# Changes to a minibinder against a Motilimonas deacylase

Target, a deacylase from Motilimonas: MTLLRLESYLQHAHVAVQVMEHAAAFKAEEIAANAHVSSIDFAKTLLLSLDGDDVMLILPACYEVDIAALSKAQGVKKVRFWLEQKMAEKFPDCEVGAAPPFGVLYGLPVMIARELTLREHIYFNAGNHHQVMKMDYLDYHDLVMPTTISQGYVRRNPARHIHVHHAHFSH

Starting binder: MTERERRRRRYIRAYYRVERALEVVAEQLDALDPGEDPERRKRLIARELALLRLRKAAYEQAEALA

Computed backbone of the complex, before any changes:
């Protein structure tokens, strides 16, 4: 159902998407590995309440929320993760933990980590734990119009290298 | 060199010029302490997005002329 709802939305918007199947996994970094996607390119969807206001937060698979920093950056006192029952009620067409980063389809504002906005493509769960969608990032940004944030999260294992985009022009 | 080739080279140079501008914006964002100057941070993020769109456009124009 979520795949159909999302696919219909994308088709209506004339946005290209690639669907990839992979061995089932629940942790975002495992999903990225199974799909042969860099963990910085794979977007995990987090569902939070900020002083009671519900939001969808999109982070790279290799990142995690820094609750204190997010609270400070957003000017809120309480940051709470949703319970699984609330997720199931809000996204009845998705497996728990597999909602795509399209909060606008469910009436949720979307915040995204700056590091994802720098990527050429964005990869994410397609409503289940065995299918990933790939989309051009700027196409995603134009569809969702997320609020970009640069504070409130950290990389789980700090990178030793700065990942630099390199274009290859046709000869 | 043909006019087509000359135009293509201009877009490739524009691509790399935008890449340098993106590096500068990244450095400016990295120089801000947590919570420092939120309005400047917003402006830098907005500029970064605009540069990313320009880079994509330059790439696509160069490839259309390949």
């Amino acid at each position: 159902m979520t795949l159909l709802r999302l696919e219909s939305y994308l088709q209506h918007a004339h946005v290209a998407v690639q669907v990839m199947e992979h061995a089932a996994a629940f942790k975002a970094e495992e999903i990225a590995a199974n799909a042969h996607v860099s963990s910085i390119d794979f977007a995990k969807t987090l569902l939070l309440s900020l002083d009671g206001d519900d939001v969808m937060l999109i982070l790279p698979a290799c990142y995690e929320v820094d609750i204190a920093a997010l609270s400070k950056a957003q000017g809120v006192k309480k940051v709470r993760f949703w319970l699984e029952q609330k997720m199931a009620e809000k996204f009845p067409d998705c497996e728990v933990g597999a909602a795509p980063p399209f909060g606008v389809l469910y009436g949720l504002p979307v915040m995204i980590a700056r590091e994802l906005t720098l990527r050429e493509h964005i990869y994410f769960n397609a409503g289940n734990h065995h299918q990933v969608m790939k989309m051009d990032y700027l196409d995603y940004h134009d569809l969702v119009m997320p609020t970009t944030i640069s504070q409130g999260y950290v990389r789980r294992n700090p990178a030793r290298h700065i990942h630099v985009h390199h274009a290859h022009f046709s000869h | 060199m043909t006019e087509r080739e000359r135009r293509r080279r201009r877009y490739i140079r524009a691509y790399y010029r935008v890449e340098r501008a993106l590096e500068v914006v990244a450095e400016q964002l990295d120089a801000l302490d947590p919570g420092e100057d939120p309005e400047r941070r917003k402006r830098l993020i907005a500029r970064e997005l605009a540069l990313l769109r320009l880079r994509k456009a330059a790439y696509e124009q160069a490839e259309a002329l390949a």

All structures and binding outcomes here were predicted by computation, and none was measured.

## E19R, E48R and L52V

Modeling suggested that, with E19R, E48R and L52V, the binder lost much of its affinity. On its second helix, Glu48 had formed a salt bridge with target Arg114, and Leu52 had packed against target Leu118; first-helix Glu19 only grazed target His165. The variant had no reliable pose. Placing arginine opposite arginine was a plausible cause, and the starting design remained the parent.

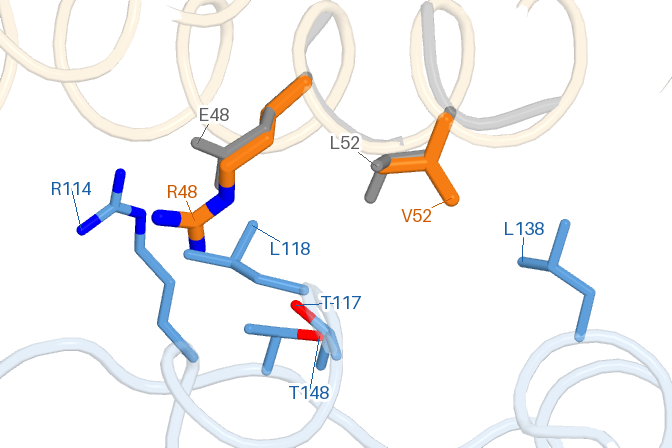
E48R and L52V overlaid on the parent's pose near target Arg114 and Leu118, with old side chains gray, new ones orange and target residues blue. Dashes in these pictures mark polar contacts in a single prediction; the discussion ignores those that don't recur across predictions.

## R8Y and D33R

Variant R8Y/D33R was predicted to be strongly affinity-lowering. Binder Arg8, on the first helix, had hydrogen-bonded to the backbone of target Ser170, while Asp33, in the loop, only brushed target Gln151. Losing that bond may have mattered, but without a dependable pose neither change could be singled out.

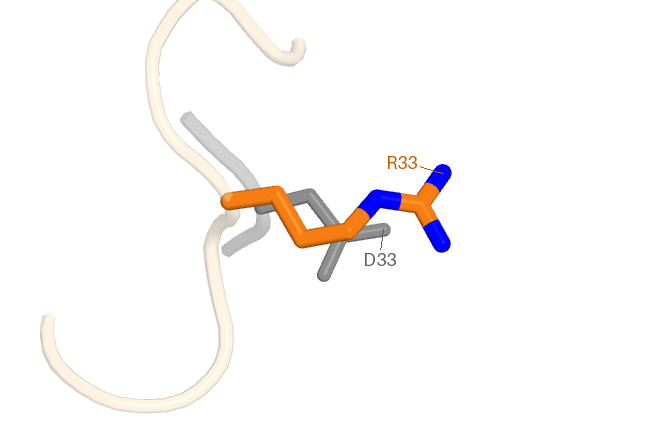
D33R overlaid on the parent's pose, with no target residue close enough to draw.

## Y15I and A62W

As a result of Y15I and A62W, predicted affinity fell sharply, and no convincing pose remained. Binder Tyr15 had hydrogen-bonded to target His165 and lain against Ala167 and Phe169, with binder Ala62 also touching Phe169. Isoleucine lacks tyrosine's ring and hydroxyl, and tryptophan may have crowded a space suited to alanine.

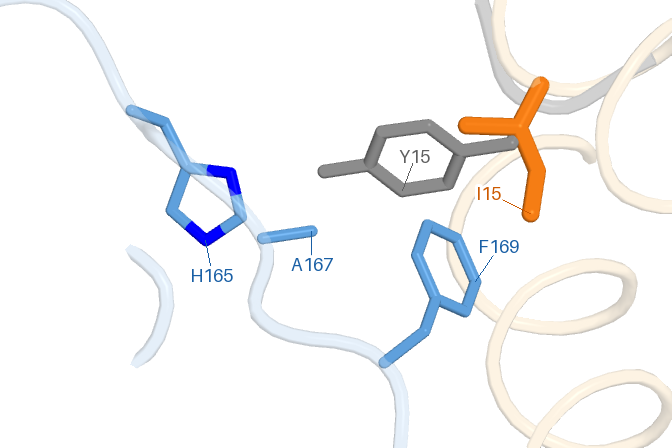
Y15I overlaid on the parent's pose beside target His165, Ala167 and Phe169.

## E19N and Y59L

Changing the binder by E19N and Y59L had essentially no net effect on predicted binding. Its second-helix Tyr59 had packed against target Ala167 and Phe169 and hydrogen-bonded to the His168 backbone. Neither new residue made a lasting contact, and binder Glu63 let go of target Phe169 and Ser170. Those interactions seemed dispensable, though the parent was kept.

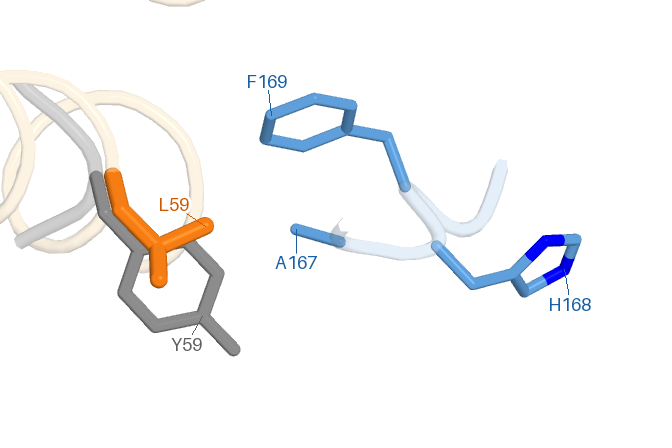
Y59L beside target Ala167, His168 and Phe169.

## R55K and Y59L

Carrying R55K and Y59L, the binder was greatly impaired in predicted binding and could not be placed reliably. Its Arg55 had rested against target His165. Since Y59L had just been tolerated with a different partner, suspicion fell on lysine, which keeps arginine's charge but lacks its flat guanidinium group.

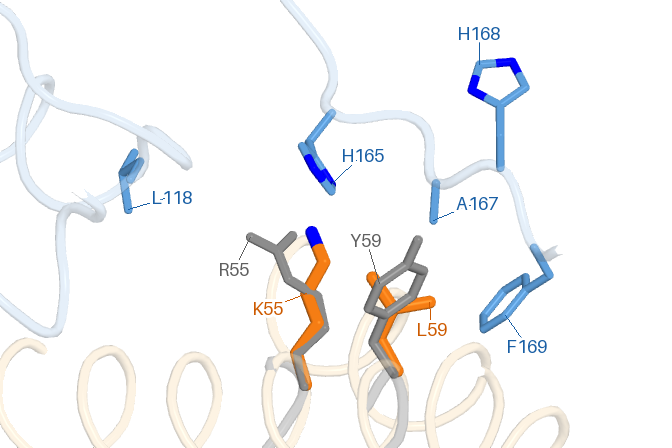
R55K and Y59L overlaid on the parent's pose near target His165, Ala167 and Phe169.

## L29D, L52S and R55Q

The computed outcome of L29D, L52S and R55Q was a severely destabilized complex, with no trustworthy pose. The original residues had packed against target Arg114, Leu118 and His165, respectively. Replacing both leucines with small polar residues probably removed useful hydrophobic surface, although the loss of binder Arg55 could also have been responsible.

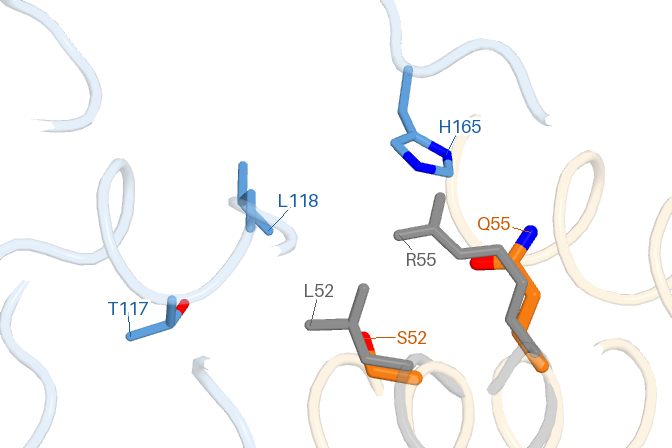
L52S and R55Q overlaid on the parent's pose near target Thr117, Leu118 and His165.

## Y16L, E19T and K56H

Modeling suggested that, with Y16L, E19T and K56H, the binder roughly retained its affinity. Its Leu16 lost tyrosine's contact with target Phe169, and Thr19 merely skimmed target His166. Binder His56 still touched target Leu138 but gave up lysine's salt bridges to Asp136 and Asp139. New hydrogen bonds from binder Arg41 and Arg55 to target Gln151 and the His165 backbone may have compensated. The parent stood.

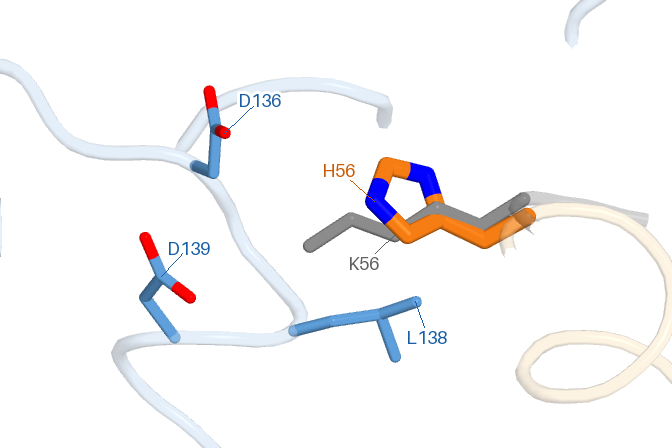
K56H beside target Asp136, Leu138 and Asp139.

## I12L and R53H

Variant I12L/R53H came out as strongly affinity-lowering in the prediction, without a credible pose. Binder Ile12 had packed against target Phe169, and Arg53 had paired with target Asp142. Shorter and mostly neutral, histidine would be a poor salt-bridge partner, though leucine's different branching might also have hurt.

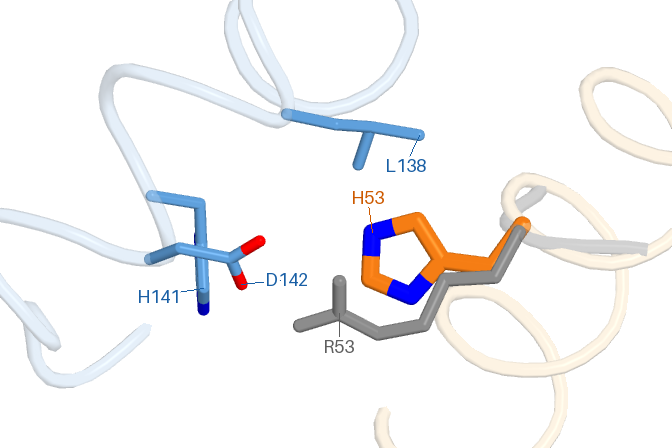
R53H overlaid on the parent's pose near target Leu138, His141 and Asp142.

## P34E and Y59R

With P34E and Y59R, predicted affinity was gained, and this variant became the parent. In the binder's loop, Glu34 packed against target Lys72, which proline had only grazed. Binder Arg59 preserved tyrosine's packing on target Ala167 and Phe169 without the backbone hydrogen bond, while binder Glu63 again disengaged. Arginine's charge may have suited nearby target Glu120, but the two changes were not tested separately.

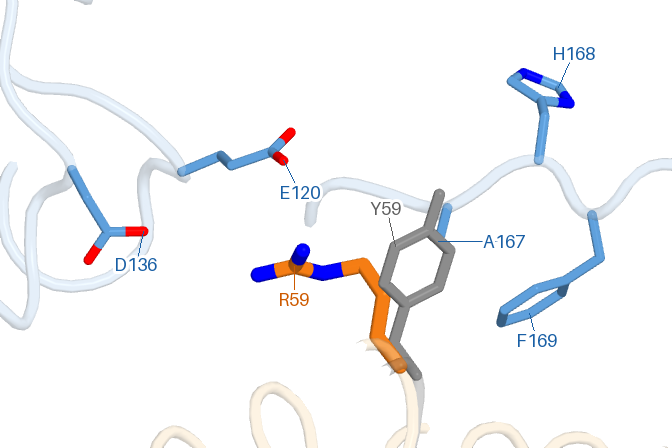
Y59R among target Glu120, Asp136, Ala167, His168 and Phe169.

## A26E and R59L

The binder was next changed by A26E and R59L, and a large impairment of predicted binding followed. Its first-helix Ala26 had lain at the edge of target Arg114, and Arg59 against target Ala167 and Phe169. No reliable pose emerged. Leucine at 59 had once been tolerated in place of tyrosine, so the cost could reflect either losing arginine or introducing Glu26.

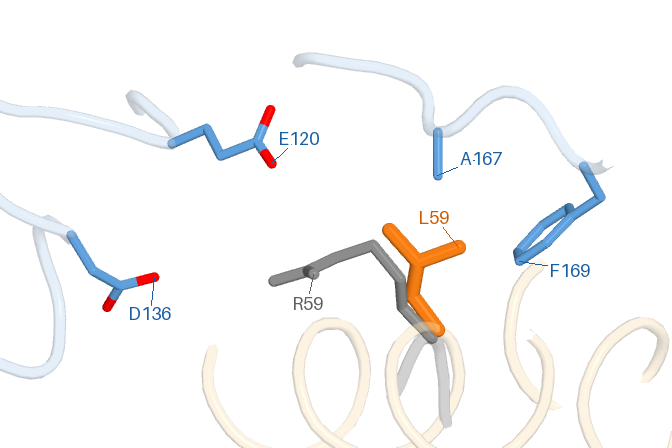
R59L overlaid on the parent's pose near target Glu120, Ala167 and Phe169.

## A26D and L29Q

Carrying A26D and L29Q, the binder was predicted to bind far more weakly than the parent, and its placement was uncertain. Both positions faced target Arg114, with Leu29 providing the packing. An acid at 26 had again brought no evident benefit despite the neighboring positive charge, though making position 29 polar could explain this loss.

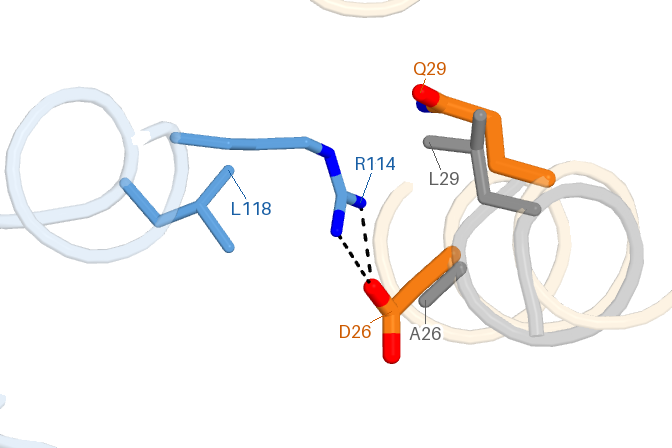
A26D and L29Q near target Arg114 and Leu118.

## E19D, I45F and E48L

Together, E19D, I45F and E48L greatly destabilized the modeled complex, leaving no dependable pose. In this parent, Glu19 hydrogen-bonded to target His166, Ile45 packed against target Thr148, and Glu48 paired with target Arg114. Leucine could not keep that salt bridge, and phenylalanine may have been too bulky.

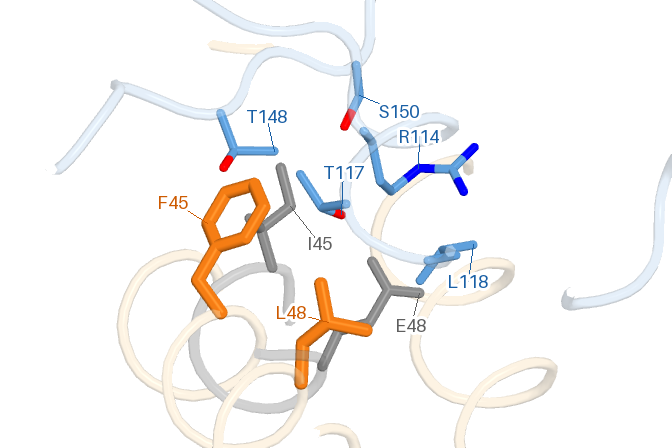
I45F and E48L near target Arg114, Leu118 and Thr148.

## R41E and A62F

Modeling suggested that, with R41E and A62F, the binder lost affinity. Its Glu41, early in the second helix, kept a hydrogen bond to target Ser150 but lost arginine's packing against Gln151. Binder Phe62 did not maintain alanine's contact with target Phe169, and binder Arg8 and Arg59 lost their holds on target Ser170 and Ala167. The larger ring may have unsettled this end of the interface.

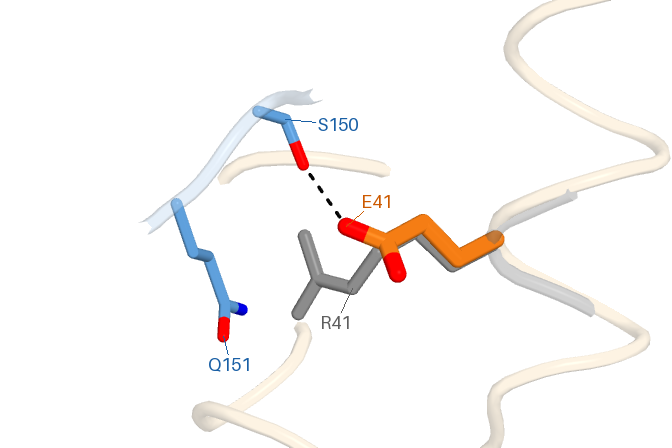
R41E beside target Ser150 and Gln151.

## E19I and R41F

Variant E19I/R41F was predicted to be affinity-enhancing and became the parent. Both new side chains traded hydrogen bonding for packing, Ile19 against target His166 and Phe41 against target Ile149 and Ser150. Binder Asp30 gained a salt bridge to target Arg114, while binder Asp33 and Glu34 formed hydrogen bonds to target Gln151 and the Ser150 backbone. The ring may have helped seat the adjoining binder loop.

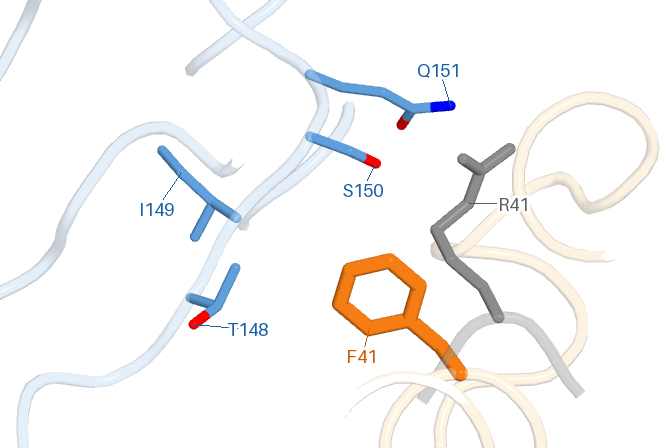
R41F beside target Thr148, Ile149, Ser150 and Gln151.

## I45N and L52M

As a result of I45N and L52M, much of the predicted affinity was lost. Binder Ile45 had packed against target Arg114 and Thr148, whereas asparagine made no stable contact. Binder Met52 reached target Leu138, which leucine had only brushed, but the binder's loop lost hydrogen bonds to target Ser150 and Gln151. New contacts to target Glu120 and Leu118 apparently could not offset those losses.

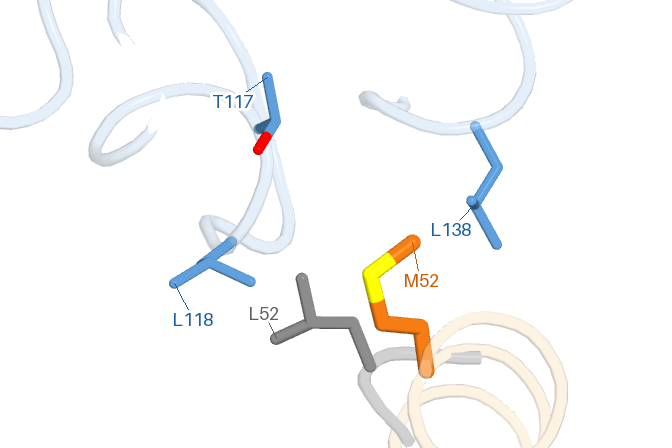
L52M near target Thr117, Leu118 and Leu138.

## I19E, E34P and K56R

Changing the binder by I19E, E34P and K56R enhanced predicted binding, and the variant was kept. The restored Glu19 hydrogen-bonded to target His166, while the restored Pro34 packed against target Gln151 without glutamate's hydrogen bonds. Binder Arg56 retained lysine's contacts with target Asp136, Asp139 and Leu138, and binder Leu52 settled against Leu138. Guanidinium may span the aspartates better, but the contacts alone did not explain the gain.

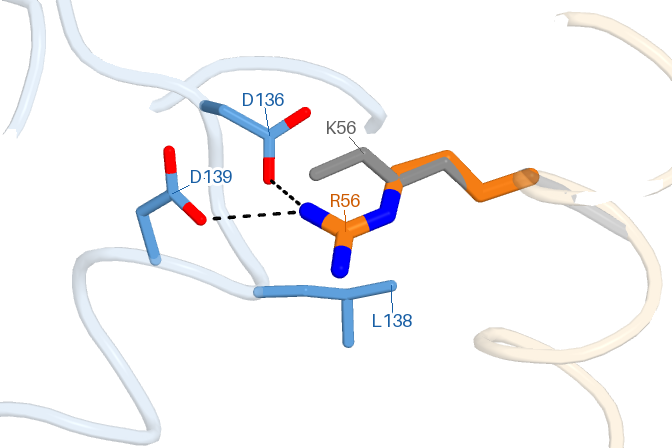
K56R beside target Asp136, Leu138 and Asp139.

## The resulting design

That variant was the best overall: MTERERRRRRYIRAYYRVERALEVVAEQLDALDPGEDPERFKRLIARELALLRLRRAAREQAEALA

It differed from the start only by R41F, K56R and Y59R. Its predicted binding was far better and its interface confidently modeled, with binder Arg59 now forming a salt bridge to target Glu120.

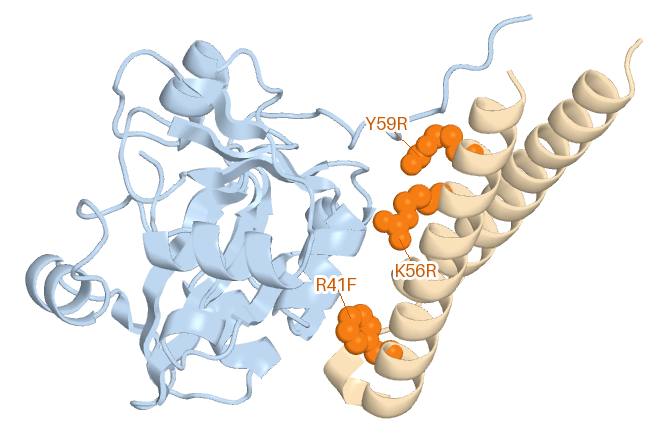
The final complex, with the target pale blue, the binder pale orange and the side chains changed by R41F, K56R and Y59R as orange spheres.

## What this target wants from a binder

The predictions favored positive charge along the binder's second helix: Arg53 facing target Asp142, Arg56 facing Asp136 and Asp139, and Arg59 facing Glu120. Target Arg114 was best served by binder Asp30 and Glu48, with Leu29 packed alongside.

They also favored hydrophobic binder residues at 41, 45, 49 and 52, with phenylalanine against target Ser150, isoleucine against Thr148, and leucines against His141 and Leu138. Binder Ile12, Tyr15, Tyr16, Arg59 and the small Ala62 surrounded target Phe169, while binder Arg8 bonded to the target's Ser170 backbone. Binder positions 19 and 34 were more forgiving.

The modeled losses argued against bulky rings at binder position 62, acids at 26, polar residues at 29 or 45, and replacing Glu48, Arg53 or Arg55. Because every variant combined changes, each preference remains an inference.